# Antibody Fv recognition of the YdaS antitoxin

## Sequences and site

Target, YdaS, the antitoxin of a Pseudomonas YdaST toxin–antitoxin system: MTFDEALKHFGSGKAIGDALGVSTSRVSQCRSSGGFSYPMQCVLEKESGGRLVASRQDVPSAESVKGAVG

Starting antibody Fv: VH: EVQLVESGGGVVQPGGSLRLSCAASGFTFSDHLMHWVRQAPGKGLEWVSVISVSGRMTYYADSVKGRFSISRDDSKNSLYLQMNSLRTEDTALYYCAKEHFPPGLGRSGPTVLMDVWGQGTTVTVSS VL: QSVLTQPPSASGTPGQRVTISCSGSSSNIGSNSVNWYQQLPGTAPKLLIYSNNNRPSGVPDRFSGSKSGTSASLAISGLQSEDEADYYCAALDGGRTAVFGGGTKLTVL

Predicted starting complex, target first:
Amino acid sequence: MTFDEALKHFGSGKAIGDALGVSTSRVSQCRSSGGFSYPMQCVLEKESGGRLVASRQDVPSAESVKGAVG
Amino acid sequence: EVQLVESGGGVVQPGGSLRLSCAASGFTFSDHLMHWVRQAPGKGLEWVSVISVSGRMTYYADSVKGRFSISRDDSKNSLYLQMNSLRTEDTALYYCAKEHFPPGLGRSGPTVLMDVWGQGTTVTVSS
Amino acid sequence: QSVLTQPPSASGTPGQRVTISCSGSSSNIGSNSVNWYQQLPGTAPKLLIYSNNNRPSGVPDRFSGSKSGTSASLAISGLQSEDEADYYCAALDGGRTAVFGGGTKLTVL
């Protein structure tokens, strides 16, 4: 899931933080980084009862090597 | 065998409090969202509350917000409903229900699938 | 009042086909899957149809569901006397809370 999908589902950054068991400052870092790690998405998937779906395509691109060589 | 057994119902006066319990067995309780649903005598089903698997996310029907509190204790396989400031309109049979969690099924659209129900515990609020 | 609207009653004779409607809005049926529950007299509700049109194991194929727009329908073909029960539709409303229809009492004549 994307950050915006989680925000729509939970209603606020505080609610996302409650679902993940993390601070609102940590949630803000996820927003700035472009989303949630895959393990965080799996937590949100389970917390939402499967209404949100974890996807490796939604993991922030900052953790991937940009195709500068390809 | 999957089972849910409610208890803690009774007769109370308006403004009183009760705590309902739901004992779960036959499944991994910690993997499932859990619900309370009530049915007033001769009336239909009314959804009351849900709690997430971690217990950190809780949601309530507007009719009970601020008065009822849902909780769970996974070490005891138990779901609870704390009911405060009870009113005569809270008189009902209270069911607990297990939500099904099928992996990877976001394609059917978001759902709330209560696949196993208890037999209920009766709450009567009268003056 | 219930958020989802069902007729308060329906009836049929054995062998007939009966339908039960469920009307909602864009925040519930329009955006979310519909489930149906059967409640036999004096018993707890039982899941009958999930995700609009799927039957759990043990539910006869004469029960079927459909959804179109903000409305859903339960159909019972080959009506039998044991189908006499209350029937409820249910859906998520706004993504976080659930709602039930008001229920339909089905009488088999």
């Amino acid at each position: 899931m994307t950050f915006d999908e989680a925000l729509k589902h939970f209603g606020s950054g505080k609610a996302i933080g409650d679902a993940l068991g993390v601070s609102t400052s940590r949630v803000s870092q996820c927003r700035s980084s472009g989303g949630f790690s895959y393990p965080m998405q799996c937590v949100l998937e389970k917390e939402s009862g499967g209404r949100l779906v974890a996807s490796r395509q939604d993991v922030p691109s900052a953790e991937s090597v940009k195709g500068a060589v390809g | 065998e999957v089972q849910l057994v409610e208890s803690g119902g009774g007769v109370v006066q308006p403004g009183g409090s009760l705590r309902l319990s739901c004992a779960a067995s036959g499944f991994t309780f910690s993997d499932h969202l859990m619900h309370w649903v009530r049915q007033a005598p001769g009336k239909g089903l009314e959804w009351v509350s849900v709690i997430s698997v971690s217990g950190r996310m809780t949601y309530y029907a507007d009719s009970v917000k601020g008065r009822f509190s849902i909780s769970r204790d996974d070490s005891k396989n138990s779901l609870y409903l704390q009911m405060n400031s009870l009113r005569t309109e809270d008189t009902a049979l209270y069911y607990c229900a297990k939500e099904h969690f099928p992996p990877g099924l976001g394609r059917s659209g978001p759902t709330v699938l209560m696949d196993v129900w208890g037999q209920g515990t009766t709450v009567t609020v009268s003056s | 009042q219930s958020v989802l609207t069902q007729p308060p009653s329906a009836s049929g004779t054995p062998g007939q086909r009966v339908t039960i409607s469920c009307s909602g809005s864009s925040s519930n049926i329009g955006s979310n899957s519909v489930n149906w529950y059967q409640q036999l007299p004096g018993t707890a509700p039982k899941l009958l149809i999930y995700s609009n049109n799927n039957r759990p194991s043990g539910v006869p194929d004469r029960f079927s569901g459909s959804k179109s727009g903000t409305s859903a329908s339960l159909a019972i073909s080959g009506l039998q006397s044991e189908d006499e029960a209350d029937y409820y539709c249910a859906a998520l409303d706004g993504g976080r809370t659930a709602v039930f229809g008001g229920g339909t009492k089905l009488t088999v004549l």

Residues are numbered sequentially along each chain shown, not by an antibody scheme. Structures and outcomes alike were computed: the effect of each sequence change was inferred from a structure prediction model's judgement of the interface, and none was measured.

The starting antibody leaned mostly on its heavy chain. In CDR-H1, VH Asp31 formed a salt bridge with target Lys46. In CDR-H2, VH Ser52 and Ser54 hydrogen-bonded to target Glu47, Val53 lay against Lys46 and Glu47, Arg56 reached the backbone of Asp18 and Ala19, and Met57 covered Phe10, Ala15, Asp18 and Ala19. In CDR-H3, VH Glu99 paired with target Arg51, the backbone of Thr111 hydrogen-bonded to Arg51, and Phe101 packed against Lys46 and Gly49. From CDR-L3, VL Leu92 touched Arg51 and Arg96 hydrogen-bonded to the backbone of Phe10. The site thus mixed positive charge, negative charge and a small greasy patch.

## CDR-H2 and CDR-H1 at Glu47 and Lys46

The mutant VH S54P/G106S with VL L92F was a far poorer predicted binder than the starting design, which stayed the working design. VH Ser54 had met target Glu47 through both its side chain and its backbone, and VL Leu92 had rested on Arg51; VH Gly106 had no steady contact. The model could not place the mutant with confidence, so no new contacts can be read. Proline has no hydroxyl to replace serine's, which may have contributed, but the three substitutions were not separated.

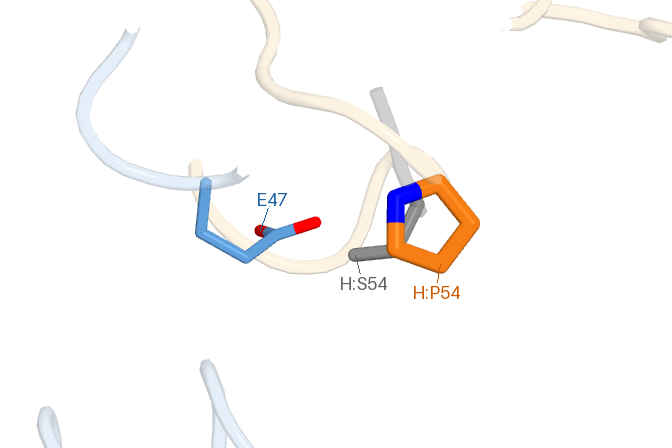
VH S54P near target Glu47, laid onto the earlier design's pose, with the old side chain gray, the new one orange and target residues blue. Here and below, any dashes link polar atoms that lie close in one sampled model; the discussion ignores those that don't recur across predictions.

The mutant VH D31Y/S52R was also predicted to bind much more weakly, and it was not carried forward. Asp31 had supplied the negative charge opposite target Lys46, and Ser52 a small polar contact to Glu47. Tyrosine carries no charge to replace aspartate's, a likely part of the loss. Arginine at 52 might have been expected to suit Glu47 by charge, but it is far larger than serine, and again no reliable placement emerged.

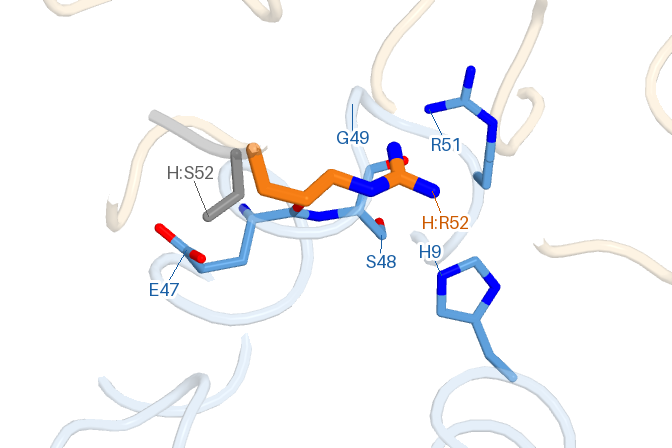
VH S52R, laid onto the earlier design's pose, with target His9, Glu47, Ser48, Gly49 and Arg51.

## CDR-H2 over Phe10, Ala15, Asp18 and Ala19

The mutant VH M57N/T111N was a better predicted binder and became the working design. Met57 had made a purely packing contact; Asn57 still touched target Phe10 and Ala19 and added side-chain hydrogen bonds to the backbone of Ala15 and Ala19. Position 111 kept its backbone hydrogen bond to Arg51. Elsewhere, VL Arg96 gained contacts with Lys8 and Phe10, while VH Leu33 lost Gly49. Asparagine's polarity probably suited the exposed backbone at 57, though T111N may have helped too.

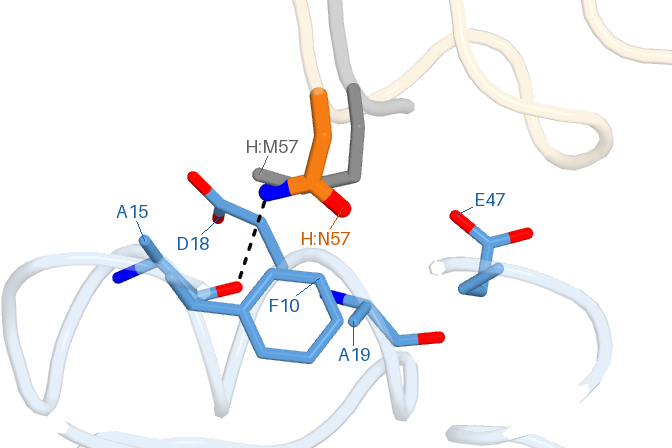
VH M57N beside target Phe10, Ala15, Asp18, Ala19 and Glu47.

Next came VH R56P/N111D, predicted to be severely damaging, so Arg56 and Asn111 were retained. Arg56 had hydrogen-bonded to the backbone of target Asp18 and packed against that residue; Asn111 had held Arg51 through its backbone. The mutant had no trustworthy pose. Proline lacks arginine's long, charged side chain, which may explain part of the drop. Aspartate's charge would seem compatible with Arg51, so the contacts do not show what N111D contributed.

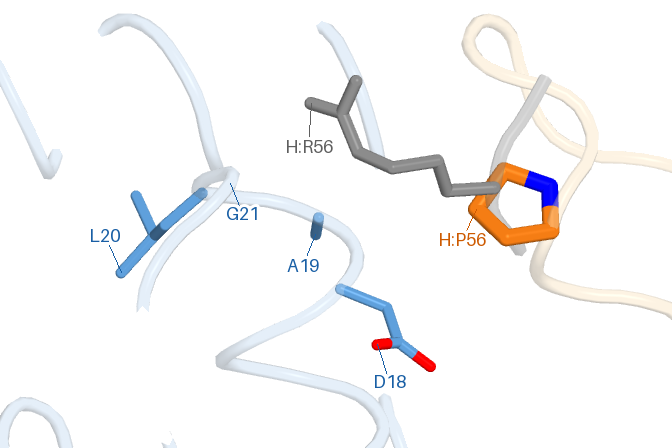
VH R56P in the region of target Asp18, Ala19, Leu20 and Gly21.

The mutant VH V53P/N57H was predicted to be tolerated, binding about as well as the working design, which was left unchanged. Pro53 kept Val53's packing against target Lys46 and Glu47. His57 spread over Phe10, Ala15, Asp18, Ala19 and Glu47, with hydrogen bonds to the Ala15 backbone and to Glu47. In the light chain, however, Arg96 lost its contacts with Lys8, His9 and Phe10. Gains and losses may have roughly cancelled.

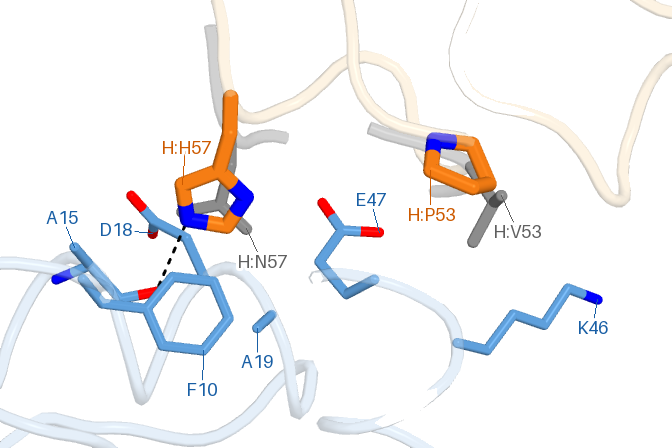
VH V53P and N57H with target Phe10, Ala15, Asp18, Ala19, Lys46 and Glu47.

## CDR-H3 at Arg51 and CDR-H2 at Glu47

The mutant VH E99Y with VL L92I was predicted to bind far more weakly, and both original residues stayed. VH Glu99 had formed a salt bridge with target Arg51, against which VL Leu92 also packed. The model gave no dependable arrangement for the mutant. Tyrosine is neutral and cannot restore that charge pairing, a plausible cause. Isoleucine is close to leucine in size and greasiness, but its share was not tested alone.

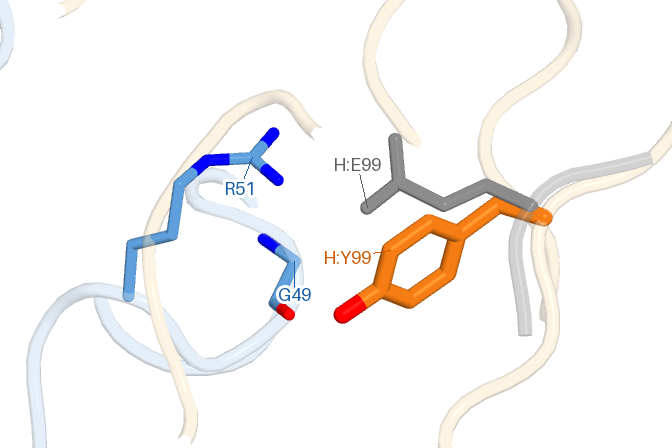
VH E99Y, laid onto the earlier design's pose, with target Gly49 and Arg51.

The mutant VH S54N/N111R was a far poorer predicted binder and was set aside. Asn54 looked well placed: it kept the backbone hydrogen bond to target Glu47, packed against that residue, and reached the backbone of Asp18 and Ala19 with its side chain. Arg111 instead gave up the backbone bond to Arg51 and moved to Gly50. The antibody's pose shifted, costing contacts from VH Asp31, Ser52 and Asn57. Placing a second positive charge near Arg51 may have been unfavorable.

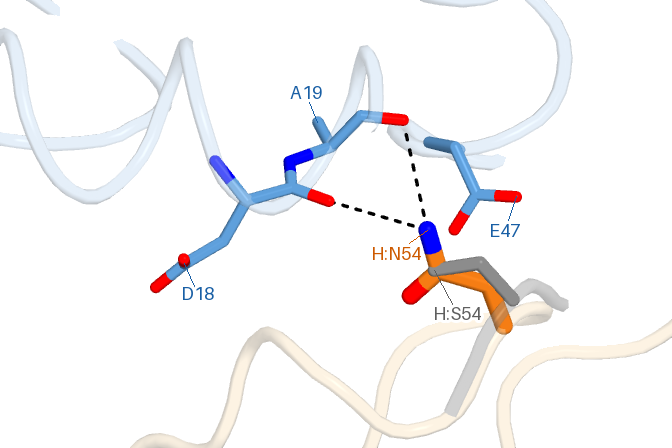
VH S54N near target Asp18, Ala19 and Glu47.

With VH V53S/S54Y, the mutant was predicted to be badly impaired, and the working design stood. Ser53 gained a side-chain hydrogen bond to the backbone of target Lys46 but no longer touched Glu47. Tyr54 spread over Val43, Lys46 and Glu47 and kept its backbone bond to Glu47, yet lost the side-chain one. Asn57 also lost its bond to the Ala19 backbone. These changes do not fully explain so large a fall; tyrosine's bulk may be part of it.

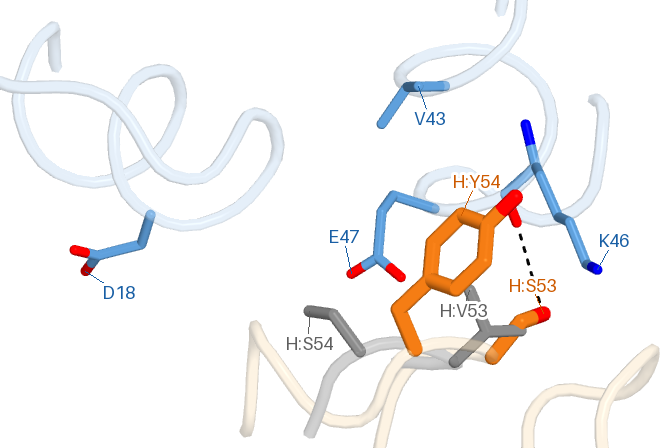
VH V53S and S54Y with target Asp18, Val43, Lys46 and Glu47.

## CDR-L3 at Lys8, His9 and Arg51

The mutant VH L113V with VL L92Y was predicted to bind more tightly and replaced the working design. VL Tyr92 still packed against target Arg51 and added a hydrogen bond to His9, a polar contact that leucine cannot make and a likely source of the gain. VH position 113 had no steady target contact before or after, though neighboring VH Val112 now packed against Arg51. VL Arg96 lost its bond to the His9 backbone.

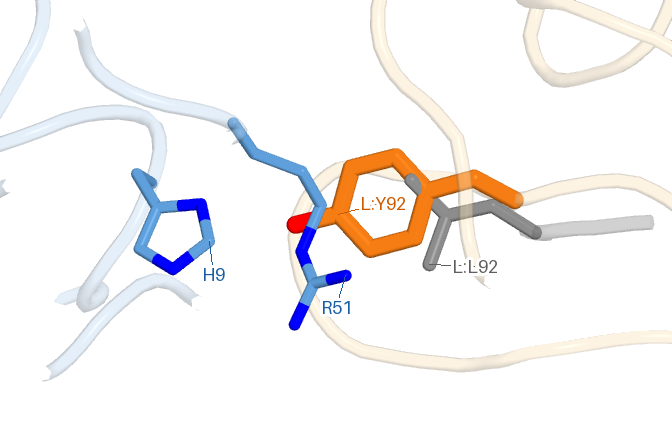
VL L92Y beside target His9 and Arg51.

The mutant VH S54N with VL Y92L/G95D was again a better predicted binder, and all three substitutions were carried forward. VL Asp95 formed a salt bridge with target Lys8 and packed against Lys8 and His9, where glycine had offered no steady contact; this new charge pairing probably helped. VH Asn54 again reached the backbone of Asp18 and Ala19 while holding Glu47. The return to VL Leu92 gave up the His9 bond and left only a slight touch on Arg51. The individual contributions remain unresolved.

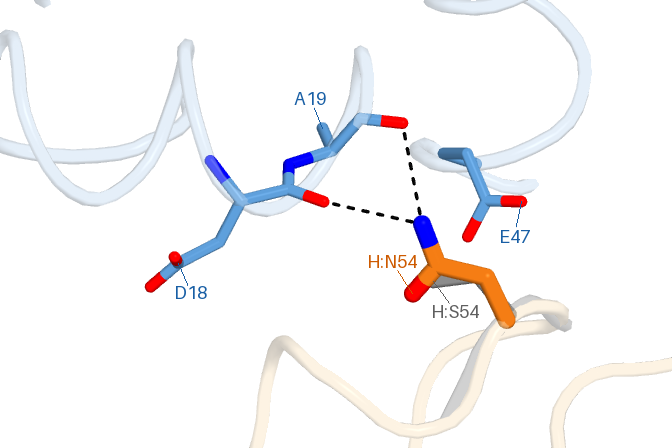
VH S54N with target Asp18, Ala19 and Glu47.

The mutant VH S52R/N57S/V112T was predicted to be highly damaging, and none of its changes was kept. It replaced a small residue facing target Glu47, an asparagine that touched Phe10 and Ala19 and bonded to the Ala15 backbone, and a valine packed against Arg51. The model found no convincing pose. Arginine's size at 52 is one possible reason, since S52R had also appeared in an earlier failed prediction, but each time it had company.

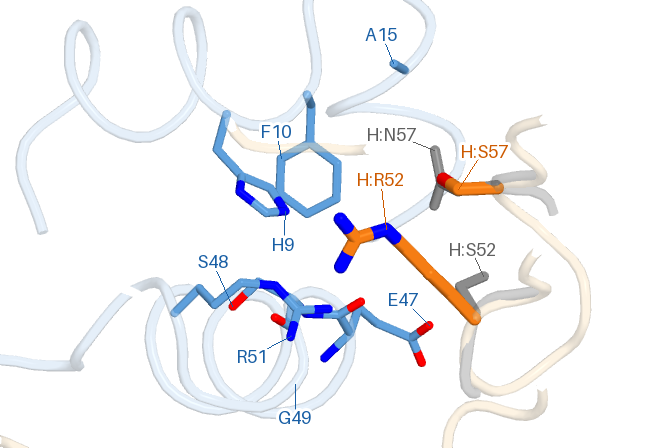
VH S52R and N57S, laid onto the earlier design's pose, with target His9, Phe10, Ala15, Glu47, Ser48, Gly49 and Arg51.

The mutant VH Y59N with VL R96Q was predicted to be neutral, and the working design was kept. VH Tyr59 had made only a marginal contact with target Phe10, and Asn59 made none. VL Arg96 had bonded to the backbone of Lys8 and His9 and packed against His9 and Phe10; Gln96 retained just a hydrogen bond to His9. Glutamine's polarity may have preserved enough of the interaction.

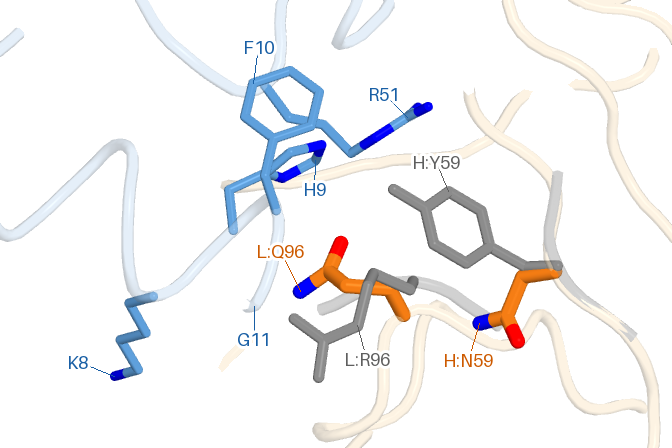
VH Y59N and VL R96Q with target Lys8, Phe10, His9, Gly11 and Arg51.

## Both chains around Arg51, Glu47 and Lys8

The mutant VH E99A/V112H was a much poorer predicted binder, so Glu99 and Val112 remained. Both had contacted target Arg51, one by charge and the other by packing. No confident placement survived the change. Alanine, like the tyrosine modelled earlier at 99, has no negative charge to pair with Arg51, which is consistent with both results. The effect of V112H cannot be isolated.

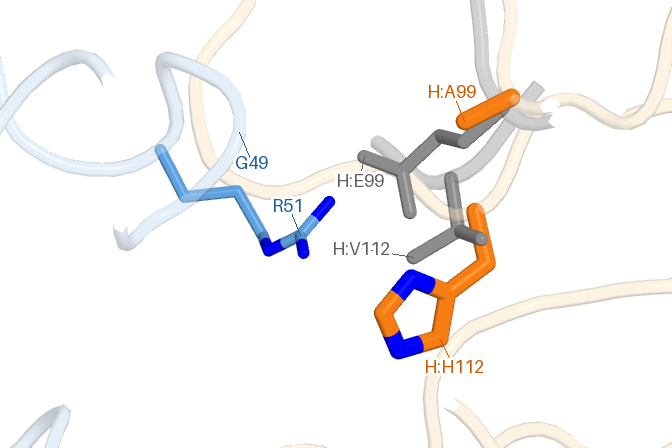
VH E99A and V112H, laid onto the earlier design's pose, with target Gly49 and Arg51.

The mutant VH N54G with VL D95E was predicted to bind far less tightly and was rejected. Glycine has no side chain with which to replace Asn54's contacts to the target backbone at Asp18 and Ala19. VL Glu95 kept aspartate's negative charge opposite Lys8 but was longer. The pose was too uncertain to show whether that extra length mattered or the loss at 54 dominated.

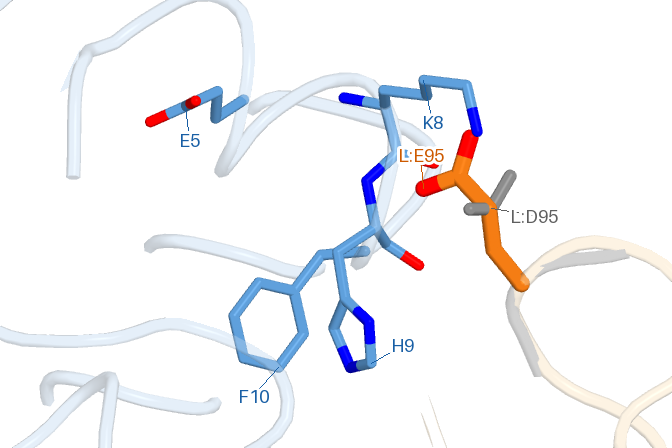
VL D95E, laid onto the earlier design's pose, with target Glu5, Lys8, His9 and Phe10.

The mutant VH R56S/Y59P/V112P was predicted to be strongly damaging, leaving the working design in place. Ser56 still touched target Asp18, Pro59 made no steady contact, and Pro112 kept only a weak touch on Arg51. Asn54 gained a side-chain bond to Glu47 but lost one to the Asp18 backbone, while Val53 lost its contacts with Glu47. Less packing at Arg51 may have hurt, but the contacts do not single out a cause.

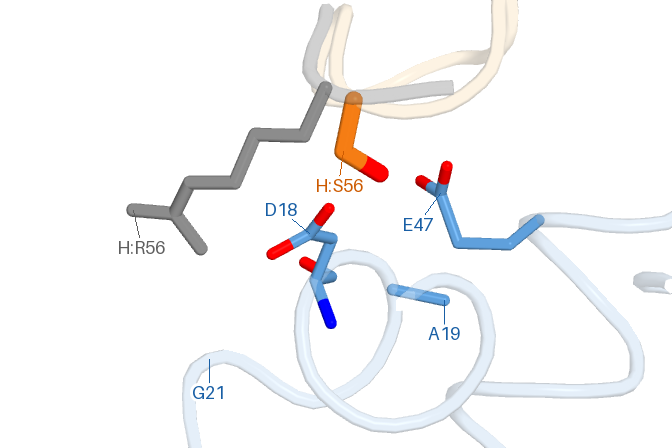
VH R56S near target Asp18, Ala19, Gly21 and Glu47.

The mutant VH V53S with VL D95S was a poorer predicted binder, by a clear but less extreme margin, and was not adopted. VH Ser53 kept the backbone bond to target Glu47 but lost valine's packing against Lys46 and Glu47. VL Ser95 bonded to the Lys8 backbone and, through its own backbone, to His9. Being neutral, it could not keep the salt bridge to Lys8, a probable part of the loss.

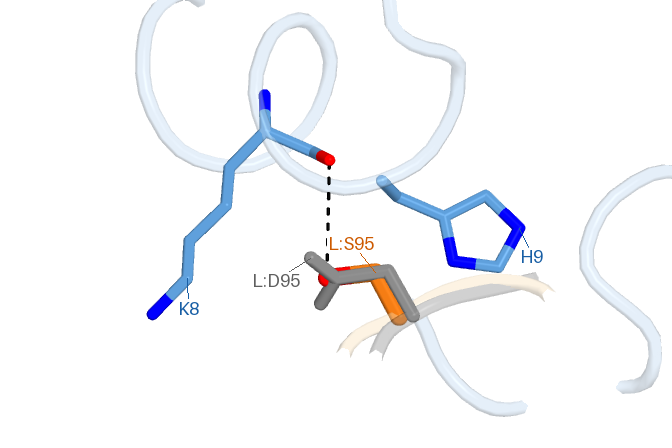
VL D95S beside target Lys8 and His9.

## The final complex

The best design overall was the working design that emerged from VH S54N with VL Y92L/G95D. Relative to the start it carried VH S54N, M57N, T111N and L113V, plus VL G95D, with VL Leu92 back in place. It was a far better predicted binder than the starting antibody.

Final antibody Fv: VH: EVQLVESGGGVVQPGGSLRLSCAASGFTFSDHLMHWVRQAPGKGLEWVSVISVNGRNTYYADSVKGRFSISRDDSKNSLYLQMNSLRTEDTALYYCAKEHFPPGLGRSGPNVVMDVWGQGTTVTVSS VL: QSVLTQPPSASGTPGQRVTISCSGSSSNIGSNSVNWYQQLPGTAPKLLIYSNNNRPSGVPDRFSGSKSGTSASLAISGLQSEDEADYYCAALDGDRTAVFGGGTKLTVL

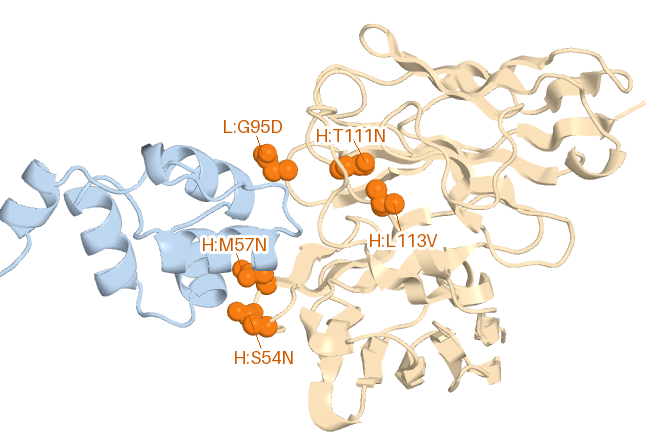
The whole final complex, with the target pale blue, the binder pale orange and the side chains that differ from the start as orange spheres.

## What this target wants from a binder

The predictions favor complementary charge at three places: VH Asp31 opposite target Lys46, VH Glu99 opposite Arg51, and VL Asp95 opposite Lys8. Both neutral replacements at VH 99 came with severe predicted losses. At VL 95, neutral serine accompanied a poorer prediction, and so did the longer glutamate, so charge alone may not suffice.

Along CDR-H2, they favor a small polar residue at VH 52, a compact nonpolar one at 53, and asparagine at 54 and 57, where its side chain can meet the target's backbone. Histidine at 57 and proline at 53 were tolerated together. Arg56 is best kept, since both mutants lacking it fared badly, though always alongside other changes.

In CDR-H3, Val112 appears worth keeping against Arg51, and position 111 accepted threonine or asparagine while holding its backbone bond. VH 59 and VL 96 looked more forgiving, at least toward asparagine and glutamine.

What to avoid, with the doubt that combined substitutions leave, is arginine at VH 52 or 111, proline, glycine or tyrosine at 54, and loss of the negative charge at VH 31 or 99.